The target was the UPF0231 protein Shewmr7_3366 from Shewanella sp.: MEYEFRRNSLTGTYLASFSMDHEVLGQWFSEELGPELAKIQQVLDIIKDIQAGKRDSWRLIGGDLTLDLDEEQARIYANALGFEQEYELEESMSLYDAESEAYCGLEDLEEALLSWYKFVEKGR

The starting binder was an antibody Fv: VH: QVQLVQSGAEVKKPGSSVKVSCKASGYTFTDYYISWVRQAPGQGLEWIGGILPKKGRTNYNAKFQGRVTITVDKSTTTAYMELSSLRSEDTAVYFCARARGRTGRGSLAVWGQGTTVTVSS VL: DIQMTQSPSSLSASVGDRVTITCKASQSIDYNLAWYQQKPGKAPKFLIYAASNRASGVPDRFSGSGSGTDFTLTISSLQPEDFATYFCQQTYDEPYTFGQGTKLEIK

Predicted structure:
Amino acid sequence: MEYEFRRNSLTGTYLASFSMDHEVLGQWFSEELGPELAKIQQVLDIIKDIQAGKRDSWRLIGGDLTLDLDEEQARIYANALGFEQEYELEESMSLYDAESEAYCGLEDLEEALLSWYKFVEKGR
Amino acid sequence: QVQLVQSGAEVKKPGSSVKVSCKASGYTFTDYYISWVRQAPGQGLEWIGGILPKKGRTNYNAKFQGRVTITVDKSTTTAYMELSSLRSEDTAVYFCARARGRTGRGSLAVWGQGTTVTVSS
Amino acid sequence: DIQMTQSPSSLSASVGDRVTITCKASQSIDYNLAWYQQKPGKAPKFLIYAASNRASGVPDRFSGSGSGTDFTLTISSLQPEDFATYFCQQTYDEPYTFGQGTKLEIK
């Protein structure tokens, strides 16, 4: 999982881009999580709690994308795709676009979040 | 049809314990988080805690930590909530509720009918 | 704990009215909000999840909106069966706290 962070010096906006199979993480970092240090730290704290066995899952619903954390992985996905998983009696995996979701390990997300935190902190 | 059916009303003395049952049917019991929520007379709703049956993991509201025990019996697809050291302010209707989906735990899509617990001397 | 504050505590309205109920969170919860309807002597009924998504079988006169700390439930044309108490609930973090409720009375 590879990523690049940029700050638009004209608008002051912070942008994240992620490599193939993880592109939706760029949108999530940029548009849902954003450059709020307290919010970034909260997600980091939740990841630590899951890794320590103090919590087994957490869901953060954004405007367009949702983050699901569990003991095994992180999942970022479009809300329409995730909310359709309520069809528990149907094995019809939605005919979703692979670009509308991404999976990564908790440690990989943690490293990306720490890097985002430092990048945002520097640009303040 | 997804259904949660709770045990009947209980009258208890202060200092005693109560154990409420919640029989689930119509879905894969082990896949969905079950929460317990109470409502004192004329009051709002209060989340007590919950359990993911597949893993047996419990989460409790700190207000009830040390007095509440939530368990499941997978063979009977039944969840239980036991509240000990009862006080008059524990008089309430106790609900079990199932999470909306296999992921996410807070949104409570299916509710039991409620169990009235009255604590009086 | 995240505190949820509803307003108004009660309101009276006529059939056909547009009704708005508000809910405020003590911190940002993004879109992690649910709404419930409760009639006397009954269990709560699931209405809205993720701030704006109607649960299965909920009439389209019910709509939710908002994000962050400020949320609204709107009933676009009040029906007699909508007389009830309405609760918001944050689904962001444990304990999953509820608002105190808004009692909707039909004139």

The site centred on a target strand, Ser57 to Ile61. VL hydrogen-bonded to its backbone and lay against Trp58, Leu60, Ile61 and the helix residue Phe83. Salt bridges joined VH to target Asp56 and Glu71, and VL to target Lys39 and Arg55. Residues are numbered sequentially along each chain, not by an antibody scheme. All structures and outcomes here were computed predictions, not measurements.

The affinity of the VL Y92F mutant was predicted to rise above that of the starting design. In CDR-L3, phenylalanine kept tyrosine's packing against target Gln42, Trp58 and Leu60 and its backbone hydrogen bond to Trp58, losing only a hydrogen bond to Gln42. The ring apparently mattered more than the hydroxyl in this largely hydrophobic patch. This mutant became the working design.

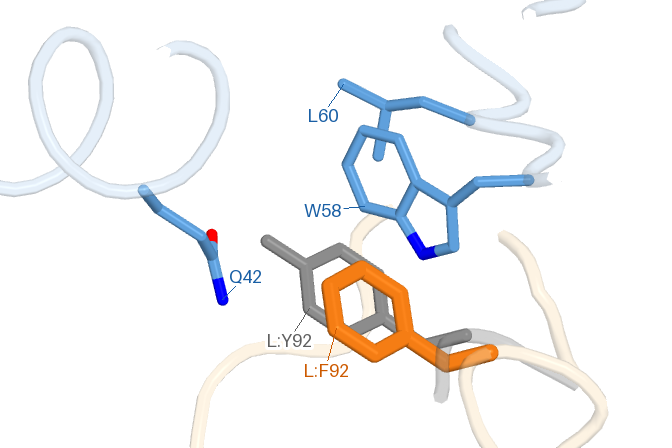
VL Y92F, with the old side chain gray, the new one orange, and target Gln42, Trp58 and Leu60 blue. These views use one predicted model apiece and draw its polar contacts as dashes; the description keeps to bonds found in a majority of the models.

VL D30E, against the working design, was computed to bind far more weakly. The CDR-L1 aspartate had paired with target Lys39 and rested on Leu60. Glutamate keeps the charge and adds just one methylene, yet the mutant could not be placed reliably, leaving no contacts to explain the loss.

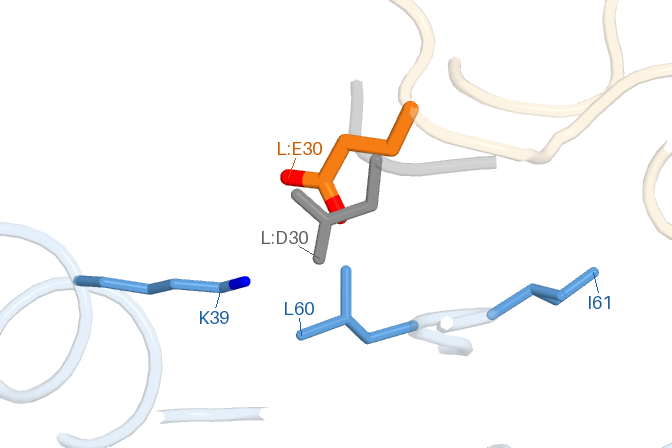
VL D30E beside target Lys39, Leu60 and Ile61.

Introduced into the working design, VL N32W was a large setback for predicted binding. This CDR-L1 asparagine had hydrogen-bonded to the backbone of target Arg59 and Ile61. Tryptophan gave no dependable complex, plausibly because its bulky ring could not reproduce the amide's bonds.

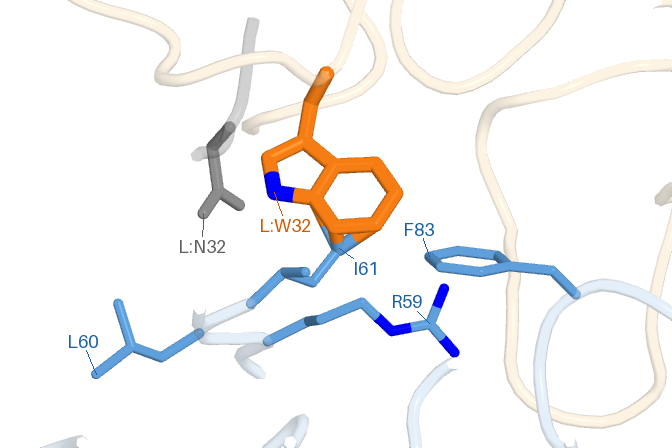
VL N32W with target Arg59, Leu60, Ile61 and Phe83.

VH T103H and G104D with VL D30L were expected to make the binder less potent than the working design. In CDR-H3, His103 traded threonine's hydrogen bonds to target Arg59 and Glu86 for packing and a bond to Asp70, while VH Asp104 met Arg59 without a salt bridge. VL Leu30 still touched target Lys39 but lost the charge pairing. New contacts with target Glu84 apparently did not compensate, and no single substitution could be blamed.

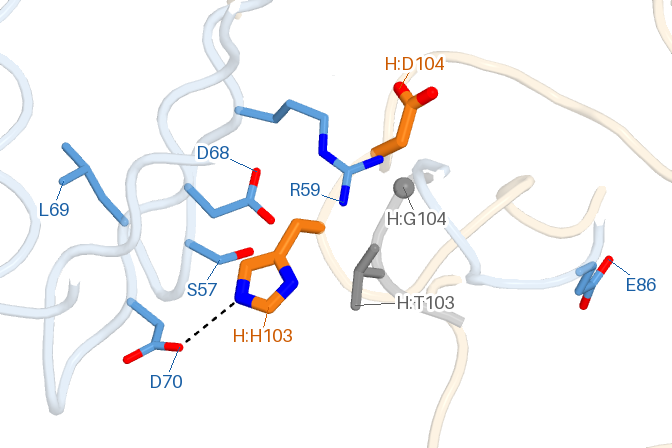
VH T103H and G104D near target Arg59, Asp68, Asp70 and Glu86.

Modelling suggested that VL N32D greatly loosened binding relative to the working design, and no trustworthy pose emerged. Aspartate is about the size of asparagine, but its charged side chain cannot donate a hydrogen bond, which may have spoiled the pairing with the target backbone.

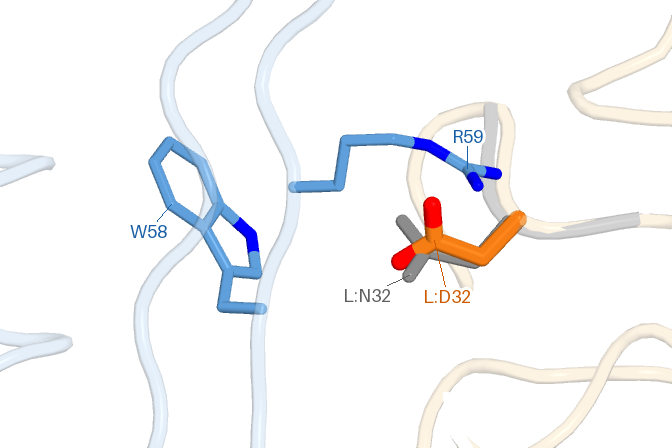
VL N32D near target Trp58 and Arg59, with the old binder laid onto the new pose.

With VH I34L plus VL D30G and E94Y, predicted affinity sank far below the working design's. Of the replaced residues, only VL Asp30 had steadily contacted the target. The mutant's placement was uncertain, so the cause remained open.

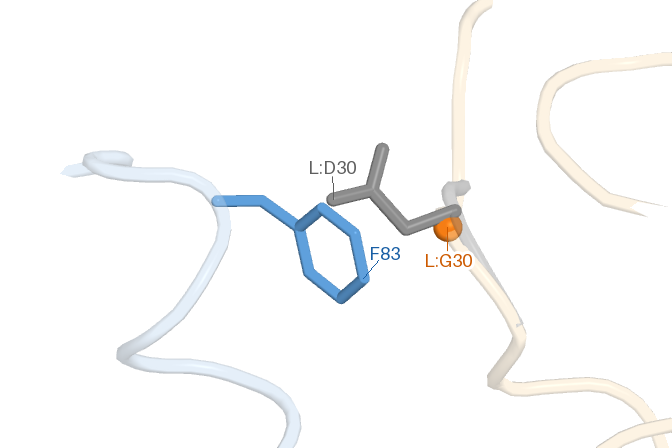
VL D30G and target Phe83, with the old binder superposed on the new pose.

VL N32G, compared with the working design, was far weaker in prediction. Glycine removed the side chain that had gripped target Arg59 and Ile61, and no convincing complex formed. Larger, charged and smaller replacements had all fared badly, pointing to a need for the amide itself.

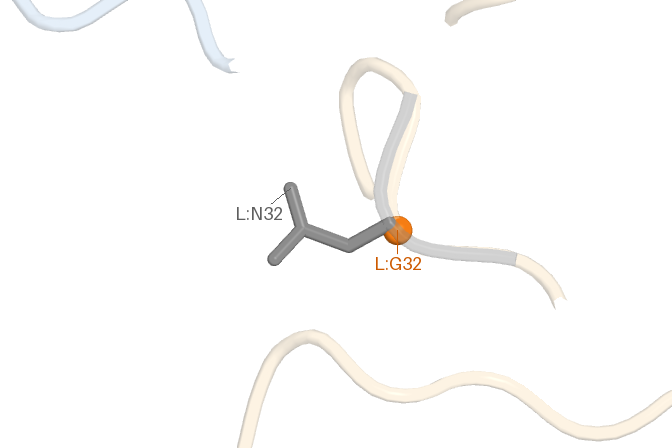
VL N32G, with the old binder overlaid on the new pose and no target residue close enough to draw.

VH R105P dealt a heavy blow to the working design's computed binding. The CDR-H3 arginine had formed a salt bridge with target Asp56, whereas the mutant had no reliable pose. Proline both removes the charge and constrains the backbone, and either could have been responsible.

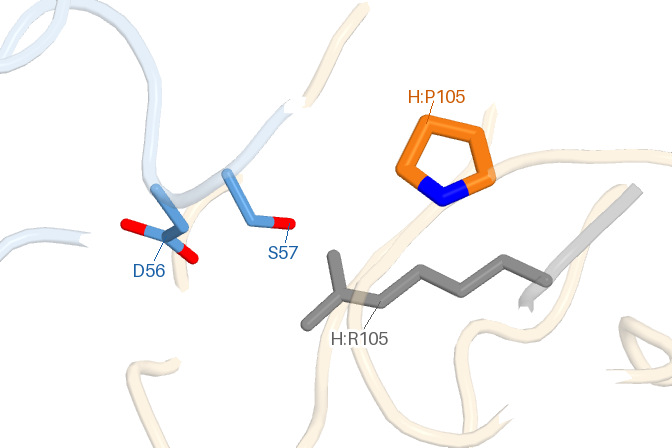
VH R105P beside target Asp56 and Ser57.

VH R100S and R102K with VL Y31L were predicted to leave the binder about as potent as the working design. VH Ser100 lost a salt bridge to target Glu86, but VH Lys102 bonded to that residue through the backbone, and VH Arg98 paired with target Glu88. VL Leu31 kept the main-chain hydrogen bond to target Ile61, which needs no aromatic ring. Gains and losses may have cancelled, and the substitutions were not kept.

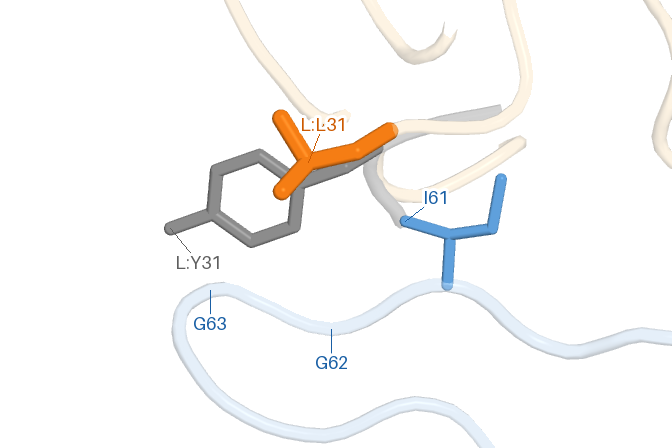
VL Y31L against target Ile61, Gly62 and Gly63.

The modelled complex suggested that VH L52N slightly tightened binding over the working design. The CDR-H2 leucine had made no steady contact, while asparagine grazed target Asp56, and VL Tyr49 gained a hydrogen bond to the backbone of target Phe83. A polar residue may sit more comfortably beside an exposed carboxylate. The substitution was carried forward.

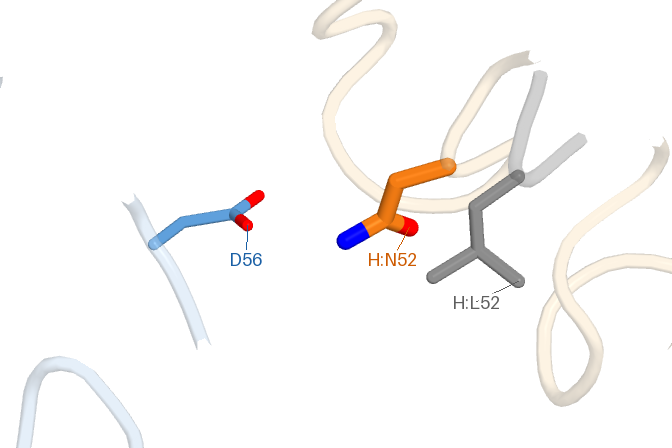
VH L52N near target Asp56.

The predicted affinity of the mutant combining VL D30S, Y31R and N53F rose far above the working design's. Ser30 exchanged the salt bridge with target Lys39 for a hydrogen bond to the Ile61 backbone. VL Arg31 preserved tyrosine's main-chain bond and its packing along target Ile61 to Gly63. In CDR-L2, where asparagine had only brushed target Phe83, phenylalanine lay against Asn79, Ala80 and Phe83, probably burying more nonpolar surface. This mutant alone could not apportion the credit, and all three substitutions entered the working design.

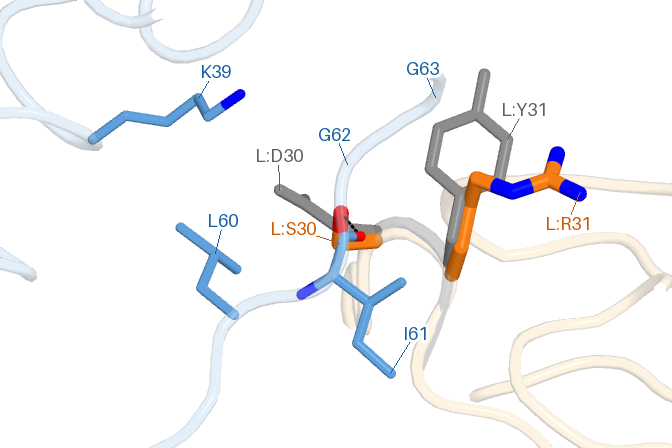
VL Y31R and D30S with target Lys39 and Leu60 to Gly63.

VL N32M, set against this working design, was computed to be far weaker. Methionine touched target Leu60 and Ile61, but the hydrogen bonds to the Arg59 and Ile61 backbone vanished and the binder shifted. Hydrophobic contact seemed a poor substitute for those directional bonds.

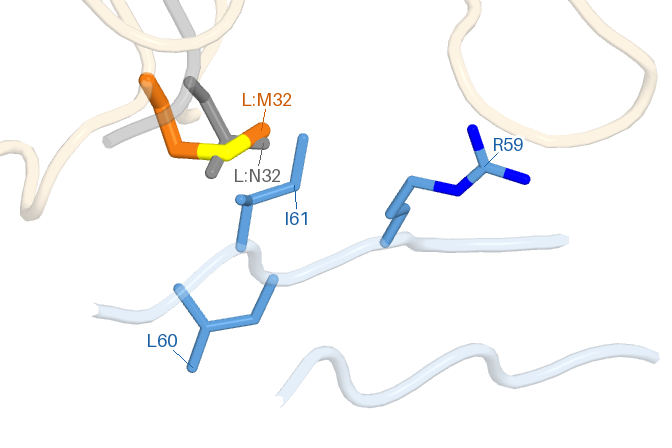
VL N32M beside target Arg59, Leu60 and Ile61.

The reversion VL F53N was a setback for the working design's predicted binding. Packing against target Asn79, Ala80 and Phe83 dwindled to a glancing touch of Phe83. Because VL Ser30 and Arg31 stayed in place, this mutant showed that the phenylalanine made a contribution of its own.

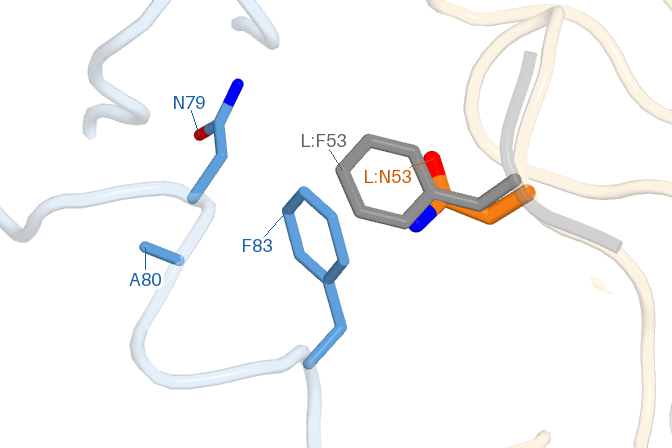
VL F53N with target Asn79, Ala80 and Phe83.

VL F53S was expected to render the binder less potent than the working design. Serine made no lasting contact and the pose moved. Like asparagine, it was presumably too small and polar to cover the patch around target Phe83.

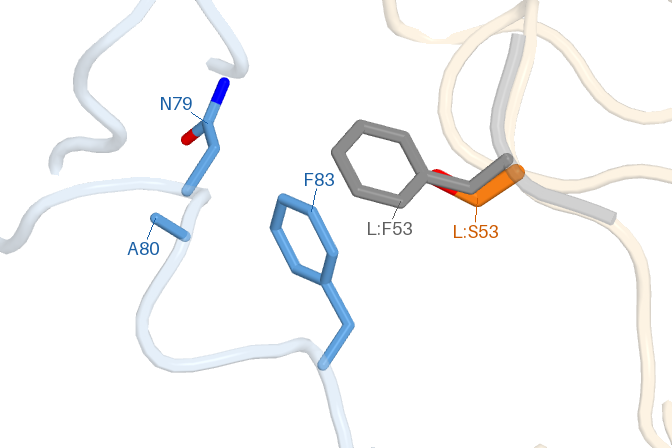
VL F53S with target Asn79, Ala80 and Phe83.

The model suggested that VH R102N left binding about level with the working design. The CDR-H3 arginine had only skimmed target Glu86, and asparagine held no steady contact, so there was probably little to lose. It was not adopted.

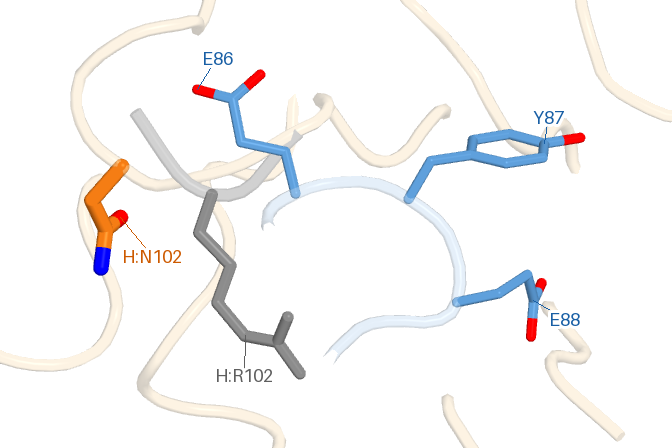
VH R102N near target Glu86, Tyr87 and Glu88.

The VH G104I mutant's computed affinity fell far below the working design's. Glycine had lightly touched target Arg59 and Glu86. Isoleucine packed against Arg59, while VH Arg57 lost its hydrogen bond and packing along target Lys54 to Asp56, though it gained a salt bridge. These mixed changes hardly explain so large a drop, and CDR-H3 may need glycine's backbone freedom here.

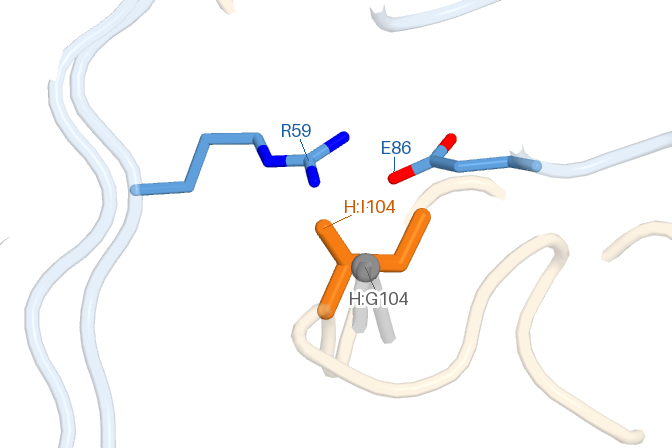
VH G104I beside target Arg59 and Glu86.

VH G101D, versus the working design, was predicted to bind more strongly. Glycine had scarcely reached target Glu86, whereas aspartate formed a salt bridge with Arg59. A negative charge in the arginine-rich CDR-H3 plausibly suited this positive neighbour enough to outweigh the loop's lost contacts with target Glu86 and Tyr87. The substitution was kept.

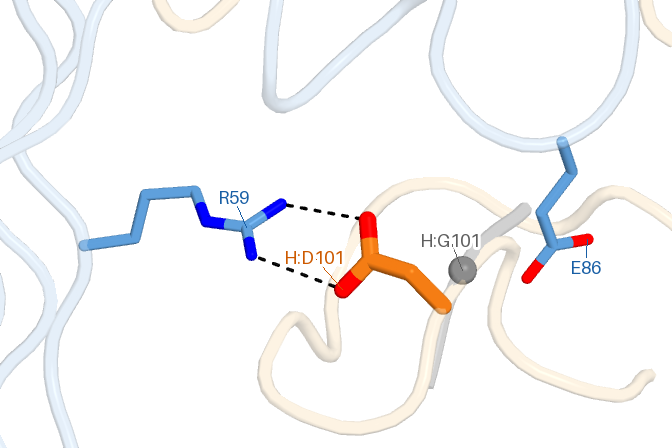
VH G101D beside target Arg59 and Glu86.

The best design carried VH L52N and G101D with VL D30S, Y31R, N53F and Y92F, and was predicted to bind far better than the start, through a confidently modelled interface: VH: QVQLVQSGAEVKKPGSSVKVSCKASGYTFTDYYISWVRQAPGQGLEWIGGINPKKGRTNYNAKFQGRVTITVDKSTTTAYMELSSLRSEDTAVYFCARARDRTGRGSLAVWGQGTTVTVSS VL: DIQMTQSPSSLSASVGDRVTITCKASQSISRNLAWYQQKPGKAPKFLIYAASFRASGVPDRFSGSGSGTDFTLTISSLQPEDFATYFCQQTFDEPYTFGQGTKLEIK

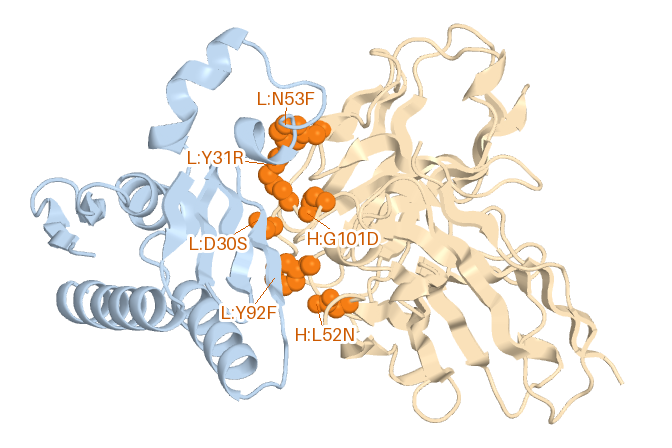
The final complex, with the target pale blue, the binder pale orange and the substituted side chains as orange spheres.

The predictions favored a binder that hydrogen-bonds to the target backbone from Trp58 to Ile61, using the amide of VL Asn32, a small polar residue such as VL Ser30, and the main chain at VL positions 31 and 92. They rewarded phenylalanine at VL 92, over target Trp58 and Leu60, and at VL 53, against target Phe83. Complementary charges surrounded this core: VH Asp101 faced target Arg59, VH Arg105 faced Asp56, VH Lys55 and Arg57 faced Glu71, and VL Asp93 faced Arg55. Asparagine at VH 52 added a little. The predictions argued against replacing VL Asn32, and against small polar residues at VL 53, glutamate at VL 30, isoleucine at VH 104 and proline at VH 105.